Substitutions in a nanobody against a bacterial cold-shock protein

The target is a bacterial cold-shock protein with this sequence: MSQGTVKWFNPAKGYGFITPDEGGTDVFVHFSALDASLTRNGERNLAEGQRVEFQIISGQKGPQAEQVQLV

The starting binder is a nanobody, numbered sequentially along its chain: EVQLVESGGGLVQPGRSLTLSCAASGFTISDYFLGWYRQAPGKQRELVAAIYDTFLYPADSVKGRFTISRDNAKNSIYLQMNSLRPEDTALYYCAAFEIGEDGPDYWGQGTQVTVSS

In silico complex, binder last:
């Protein structure tokens, strides 16, 4: 599991980016990768500045997050 | 000028299939977050399925029934809808979001899908 800080997340679009603690490219995150514990008012989303842990998978356009949960 | 134009909606019986198409112009779809969204009367617009990079993001309510795809050569996005149910009745929108916090969003005008006996 990697750790990082949510850079931004747009709930209307359903995606955002995480700044990883280890450095490197910001990690794409879609709301479908969020653990159910991140549900607020029936919606899974994130907020800027939240601390999260996640798995990184490699995409053709860069890293993406999976299994995202609060630290 | 950026345009997204949906087509393929209609009235169908439960259990049948439809394919929605979305033709994009004024930009190249390959670098965008692409999605189909729907809005039923009195409800908020919701994601149906999205595609970005090599990954698909279907909503839980349509997993196994709906499939999003794209054809970069035709600059077009598709939604295959199988096993349609009355609760799938909605106005379906094609959307393209330029990646970035404040990038522009592009939306189509919508195409109506009505599932009724």
């Amino acid at each position: 599991m990697s750790q990082g800080t949510v850079k931004w997340f747009n709930p209307a679009k359903g995606y955002g980016f995480i700044t990883p603690d280890e450095g490197g490219t910001d990690v794409f995150v879609h709301f479908s990768a969020l653990d159910a514990s991140l549900t607020r008012n029936g919606e899974r989303n994130l907020a800027e500045g939240q601390r999260v842990e996640f798995q990184i998978i490699s995409g053709q356009k860069g890293p993406q997050a999976e299994q995202v949960q609060l630290v | 000028e950026v345009q997204l134009v949906e087509s393929g909606g209609g009235l169908v019986q439960p259990g049948r299939s439809l394919t929605l198409s979305c033709a994009a112009s004024g930009f190249t779809i390959s670098d965008y977050f692409l999605g189909w969204y729907r809005q039923a009367p009195g409800k908020q617009r919701e994601l149906v399925a999205a595609i970005y990079d090599t990954f698909l993001y279907p909503a839980d309510s349509v997993k196994g029934r709906f499939t999003i795809s794209r054809d970069n050569a035709k600059n077009s996005i598709y939604l295959q809808m199988n096993s349609l149910r009355p609760e799938d009745t909605a106005l379906y929108y094609c959307a393209a979001f330029e990646i970035g916090e404040d990038g522009p969003d592009y939306w189509g005008q919508g195409t109506q899908v009505t599932v009724s006996s």

All structures and effects on binding are computed predictions, and none has been measured.

1. The first candidate changes binder serine 30 to tryptophan in CDR1, where the serine only grazes target Lys61. Predicted affinity is about the same, so the starting design remains the template, the best design so far and the basis for the next candidate. Trp30 lies against target Gln60 and Lys61 and makes a backbone hydrogen bond with the latter. Covering these flexible polar residues probably offers an aromatic ring little reward.

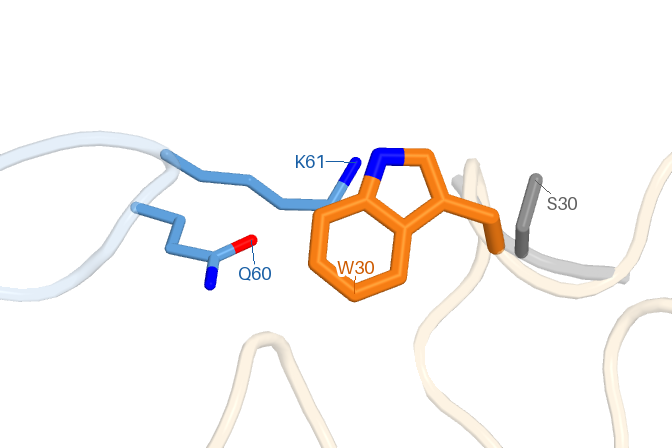
Serine 30 to tryptophan, with the old side chain in gray, the new one in orange, and target Gln60 and Lys61 in blue. Only one of the repeated predictions is pictured each time, with dashes for its possible hydrogen bonds; only those that persist from model to model count as bonds in the text.

2. In CDR2, the substitution is tyrosine 52 to asparagine. The tyrosine rests against target Phe28 and Lys61. The candidate scores far below the template and is set aside. Its pose is too uncertain to assign new contacts, but a short amide is unlikely to replace the broad surface that a ring offers Phe28.

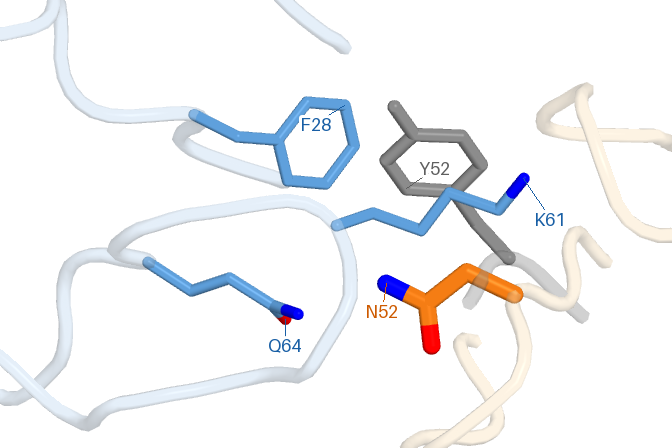
Tyrosine 52 to asparagine, shown with target Phe28, Lys61 and Gln64.

3. Next comes glycine 103 to tryptophan in CDR3, where the glycine backbone forms a hydrogen bond with target Lys13. The calculation disfavors the change, and glycine stays. No reliable pose emerges. The loop may need glycine's small size or unusual backbone freedom to present that bond.

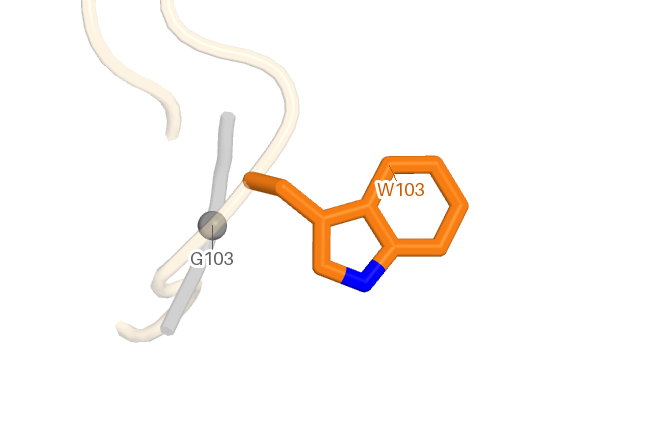
Glycine 103 to tryptophan, with no target residue near enough to be drawn.

4. Also in CDR3, glycine 100 to glutamate replaces a residue that lightly touches target Trp8, Lys13 and Tyr15. Predicted affinity is higher, and this candidate becomes the template. Glu100 merely brushes Trp8, so direct contacts do not explain the gain. One possibility is that replacing glycine here restricts the loop to shapes that suit the target.

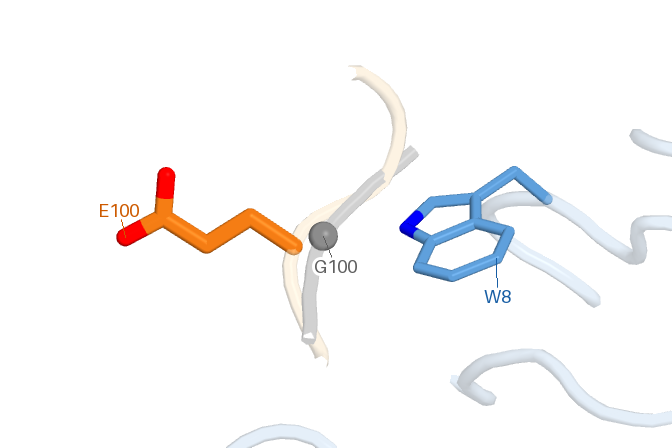
Glycine 100 to glutamate, shown with target Trp8.

5. Aspartate 53 to glutamine alters a CDR2 residue that sits against the target loop of Gly59, Gln60 and Lys61 and forms hydrogen bonds to the backbone of the last two. The candidate is strongly disfavored by the calculation, and the template stands. Gln53 cannot be placed with confidence. A short carboxylate is well suited to accepting bonds from backbone NH groups, an arrangement that the longer, neutral glutamine probably cannot reproduce.

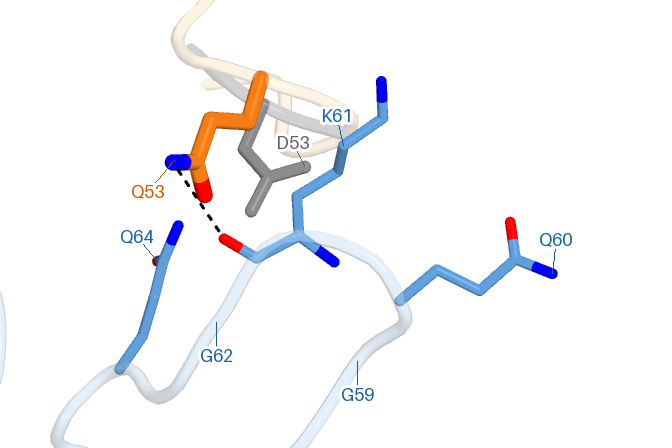
Aspartate 53 to glutamine, beside target Gly59 through Gly62 and Gln64.

6. Four substitutions come together: serine 30 to arginine, aspartate 31 to lysine and phenylalanine 33 to tyrosine in CDR1, and tyrosine 57 to phenylalanine in CDR2. Ser30 grazes target Lys61, with which Asp31 forms a salt bridge. Phe33 lies against target Tyr15, Phe28 and His30, while Tyr57 contacts His30 and bonds to target Gln64. The combination scores below the template and is dropped. Arg30 gains a backbone hydrogen bond with Lys61, Tyr33 adds bonds to His30 and the backbone of target Lys13, and Phe57 meets Phe28 and His30 without the Gln64 bond. Binder Tyr37 also bonds to the Lys13 backbone, and binder Asp60 pairs with target Arg44. However, the Lys61 salt bridge is gone, and binder Arg70 lies near that lysine. Excess positive charge may be the cost, although no single substitution can be blamed.

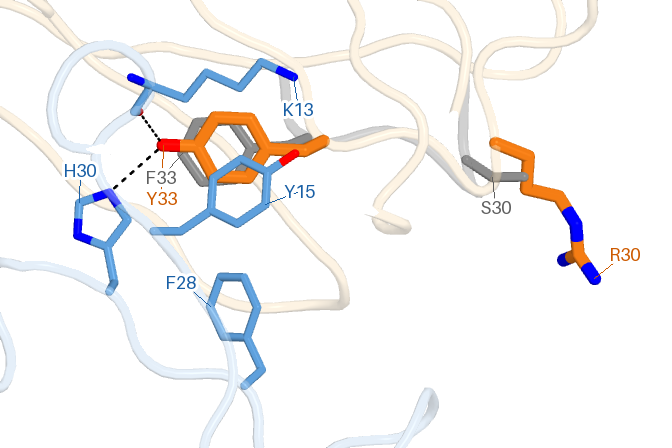
Phenylalanine 33 to tyrosine and serine 30 to arginine, with target Lys13, Tyr15, Phe28 and His30.

7. This candidate changes tyrosine 52 to glutamine. In the current template, the CDR2 tyrosine leans on target Phe28. Predicted affinity is much lower, so Tyr52 is retained. Gln52 still reaches Phe28, but contact alone seems insufficient. Together with the asparagine result, this suggests that the site needs an aromatic face, which neither amide provides.

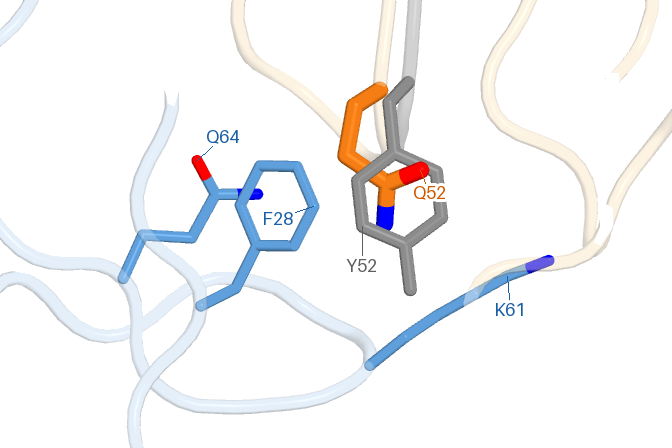
Tyrosine 52 to glutamine, shown with target Phe28, Lys61 and Gln64.

8. Phenylalanine 33 to tyrosine is now made alone, at the CDR1 position that meets target Tyr15, Phe28 and His30. The calculation strongly favors it, and it joins Glu100 in the template. Tyr33 preserves all three contacts and adds a hydrogen bond to His30. The hydroxyl probably supplies a polar interaction without disturbing the ring's fit, a benefit apparently masked by the other substitutions in candidate 6.

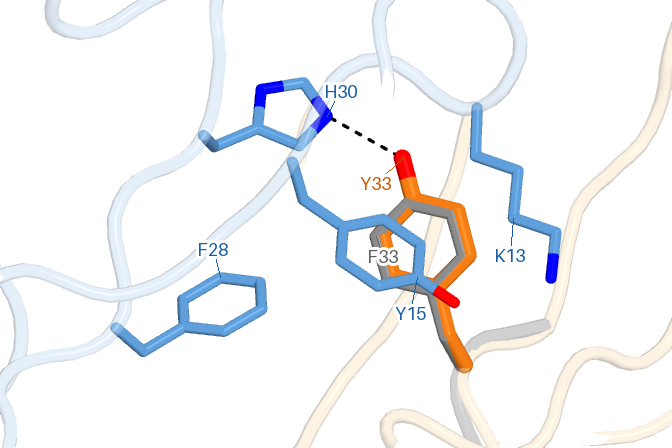
Phenylalanine 33 to tyrosine, among target Lys13, Tyr15, Phe28 and His30.

9. In CDR3, phenylalanine 97 to asparagine replaces a ring that packs against target Lys13 and Tyr15. The candidate scores far below the template and is not kept. Asn97 holds the Lys13 contact but loses Tyr15. Lost aromatic packing is a plausible cause, at least with the rest of the binder unchanged.

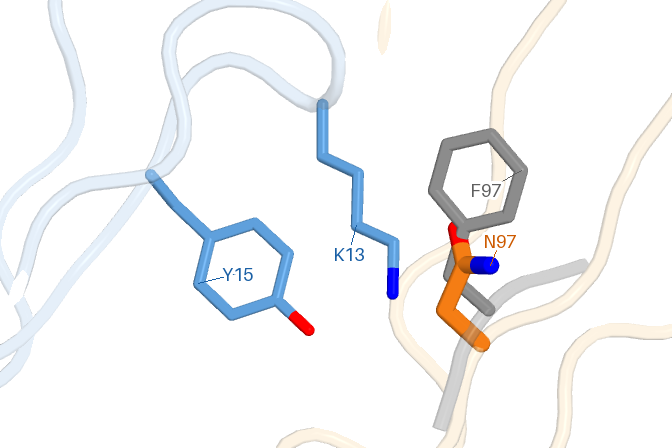
Phenylalanine 97 to asparagine, beside target Lys13 and Tyr15.

10. Isoleucine 99 to valine shortens a CDR3 side chain that rests on target Tyr15 and Phe17. Predicted affinity is far lower, and isoleucine stays. Val99 touches both rings as well as target Phe28, while binder Tyr37 bonds to the backbone of target Lys13 and binder Asp60 pairs with target Arg44. These contacts do not account for the loss. Isoleucine's extra carbon may fill the space between the rings more snugly.

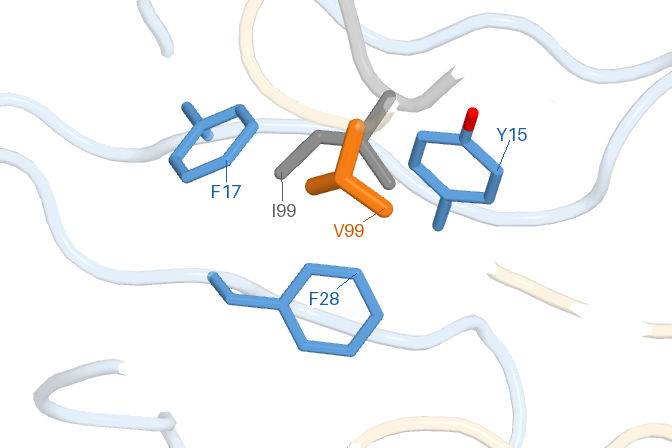
Isoleucine 99 to valine, with target Tyr15, Phe17 and Phe28.

11. This candidate combines phenylalanine 55 to threonine and tyrosine 57 to isoleucine in CDR2 with glutamate 98 to valine and glutamate 101 to valine in CDR3. Phe55 covers target Ile57, Ser58, Gly59 and Gln64, and Tyr57 engages target His30 and Gln64. The Glu98 backbone bonds to target Tyr15, and Glu101 lies against target Trp8. The set is heavily disfavored by the calculation and is discarded. Thr55 and Val101 have no lasting contact, Val98 only skims Tyr15, and binder Ile57 meets target His30 and Phe31. Binder Ser30, Tyr33 and Tyr37 gain hydrogen bonds, but Asp31 loses its salt bridge and Asp53 leaves Gly59. The smaller side chains probably cover the target less well, though their separate effects are unknown.

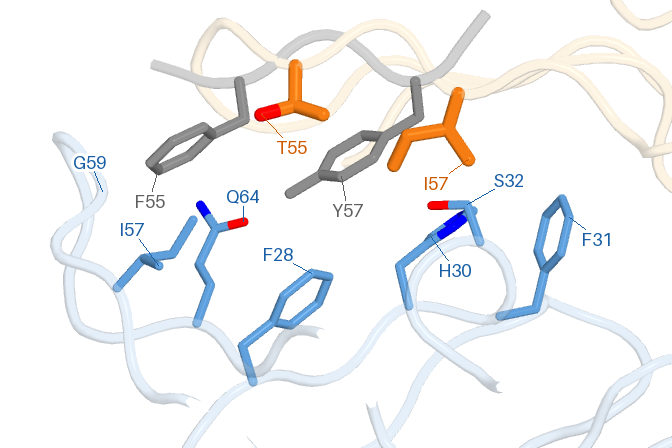
Tyrosine 57 to isoleucine and phenylalanine 55 to threonine, with target residues including His30, Phe31, Ile57 and Gln64.

12. Aspartate 102 to glutamate lengthens a CDR3 residue that has no consistent contact with the target. The candidate scores below the template, which keeps Asp102. Glu102 likewise finds no partner, while binder Tyr33 and Tyr37 gain bonds to the backbone of target Lys13. The contacts leave the result unexplained, but aspartate may better support the loop's turn.

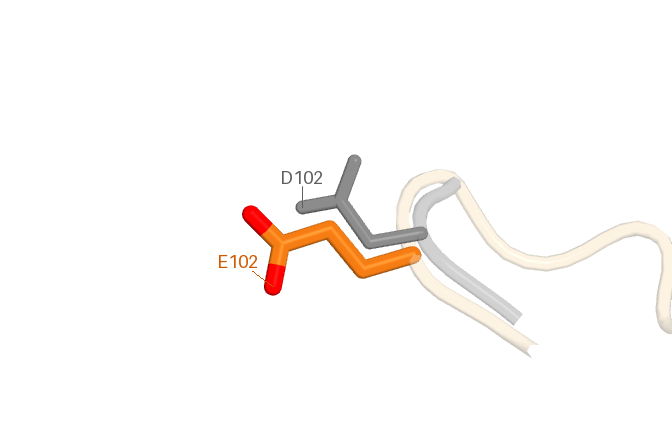
Aspartate 102 to glutamate, with the old binder overlaid on the new pose and no target residue close enough to draw.

13. The substitutions here span all three CDRs: aspartate 31 to glutamine, phenylalanine 55 to asparagine, phenylalanine 97 to aspartate and glutamate 101 to phenylalanine. On the target, the old residues respectively pair with Lys61, cover Ile57 through Gly59 and Gln64, pack against Lys13 and Tyr15, and touch Trp8. Predicted affinity is much lower, leaving the template as it was. Asn55 bonds to Gln64, and Asp97 forms a salt bridge with Lys13 and a hydrogen bond with Tyr15. However, Gln31 only grazes Lys61, Phe101 has no stable contact, and binder Glu98 loses its bond to Tyr15. The new polar contacts, here and elsewhere, seem not to repay the combined losses.

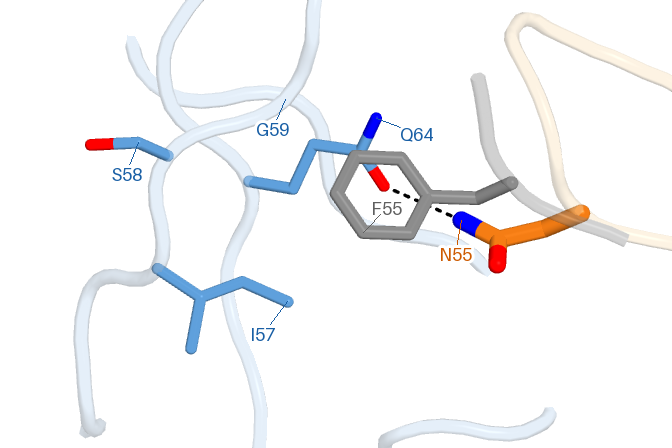
Phenylalanine 55 to asparagine, with target Ile57, Ser58, Gly59 and Gln64.

14. Another combination joins serine 30 to aspartate in CDR1, proline 58 to tyrosine in CDR2, and phenylalanine 97 to asparagine and proline 104 to arginine in CDR3. Ser30 brushes target Lys61, Phe97 rests on target Lys13 and Tyr15, and neither proline steadily touches the target. The candidate scores above the template, and all four substitutions are carried forward. Asp30 and Asn97 touch the same partners only lightly, and Tyr58 and Arg104 make no lasting contact. Binder Thr54 gains a bond to target Gln64, while Phe55 moves from target Ile57, Gly59 and Gln64 onto Phe28 and His30. Replacing the prolines may let the loops settle differently, but no substitution can be credited individually. Asn97 was strongly disfavored alone, so its cost appears to be offset or removed in this setting.

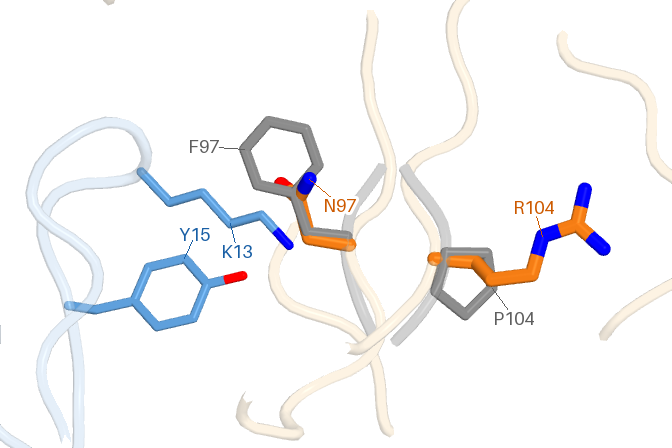
Phenylalanine 97 to asparagine and proline 104 to arginine, with target Lys13 and Tyr15.

15. Glutamate 100 to tyrosine revisits the CDR3 position that skims target Trp8. The two designs score about level, and Glu100 remains. Tyr100 makes the same faint contact. Since such different side chains serve equally, the gain in candidate 4 probably owes more to replacing glycine than to adding charge.

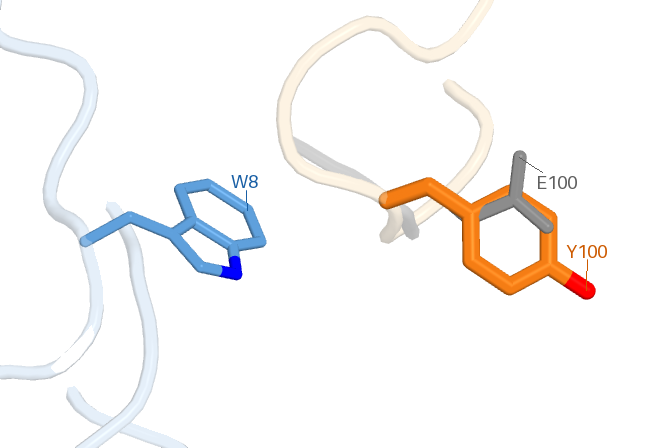
Glutamate 100 to tyrosine, shown with target Trp8.

16. In CDR2, aspartate 53 to asparagine changes a residue that now packs against target Gln60 and Lys61, bonds to their backbone and also bonds to target Gln64. The calculation disfavors the candidate, and it is not adopted. Asn53 keeps only the packing with Lys61. Because the two side chains are nearly the same size, the loss points to the carboxylate's charge and its two acceptor oxygens.

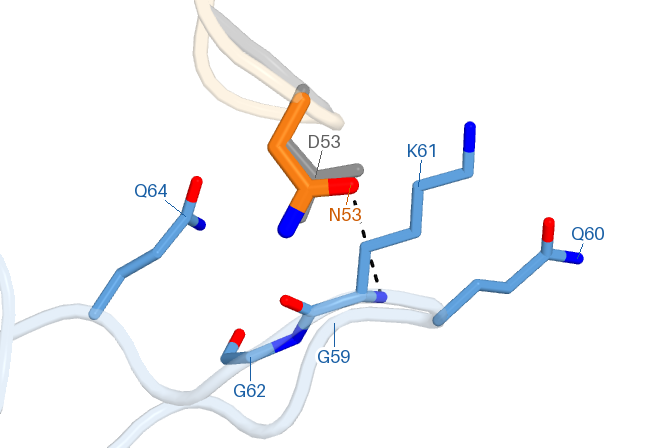
Aspartate 53 to asparagine, beside target Gly59 through Gly62 and Gln64.

17. Aspartate 53 to tyrosine replaces the same residue, with its hydrogen bonds to target Gln60, Lys61 and Gln64. Predicted affinity is lower, and the template is unchanged. Tyr53 lies against Gln60 and Lys61 but makes none of those bonds, and binder Asp31 loses its salt bridge to Lys61. Added bulk apparently cannot stand in for the aspartate's polar fit.

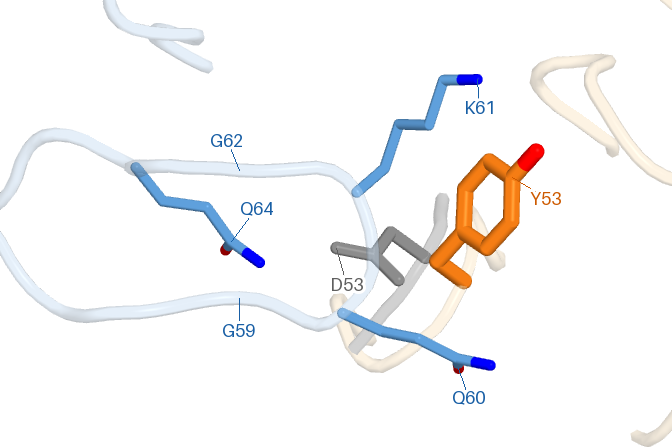
Aspartate 53 to tyrosine, beside target Gly59 through Gly62 and Gln64.

The best design overall is candidate 14, which differs from the start by Asp30, Tyr33, Tyr58, Asn97, Glu100 and Arg104. It scores far above the starting nanobody, and its interface is predicted with confidence.

Its sequence is: EVQLVESGGGLVQPGRSLTLSCAASGFTIDDYYLGWYRQAPGKQRELVAAIYDTFLYYADSVKGRFTISRDNAKNSIYLQMNSLRPEDTALYYCAANEIEEDGRDYWGQGTQVTVSS

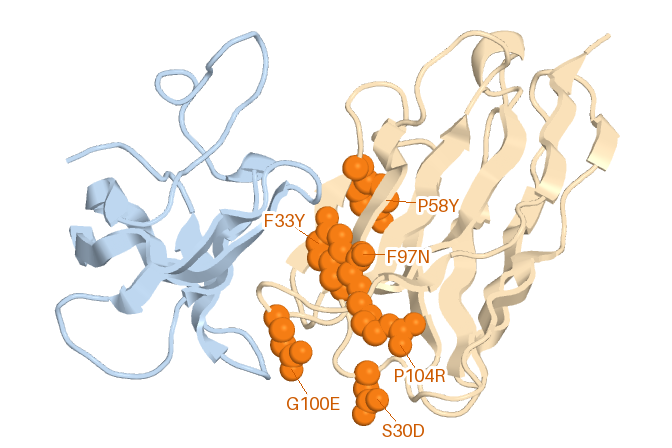
The final complex, with the target in pale blue, the binder in pale orange, and side chains that differ from the start as orange spheres.

Against this target, the predictions favor a binder that covers the exposed rings of Tyr15, Phe17, Phe28 and His30 with large aromatic or aliphatic side chains. Binder Tyr33 is the clearest case, combining ring packing with a hydrogen bond to His30. Tyrosine is preferred to either amide at position 52, and isoleucine to valine at 99. Binder Phe55 and Tyr57 extend this cover and Glu101 rests on target Trp8, although these three were changed only in combinations.

Around that patch, the predictions favor acidic side chains and backbone hydrogen bonds. Binder Asp53 holds the target loop at Gln60 and Lys61, Asp31 pairs with Lys61, and Asp105 and the Gly103 backbone engage target Lys13. Binder position 100 accepts glutamate or tyrosine, whereas 102 favors aspartate over glutamate. The calculations argue against replacing Asp53, shrinking Tyr52 or Ile99, putting a bulky residue at 103 and, less certainly, placing positive charge near Lys61. Giving up the ring at binder position 97 is disfavored on its own and is favored only as part of the combination in candidate 14.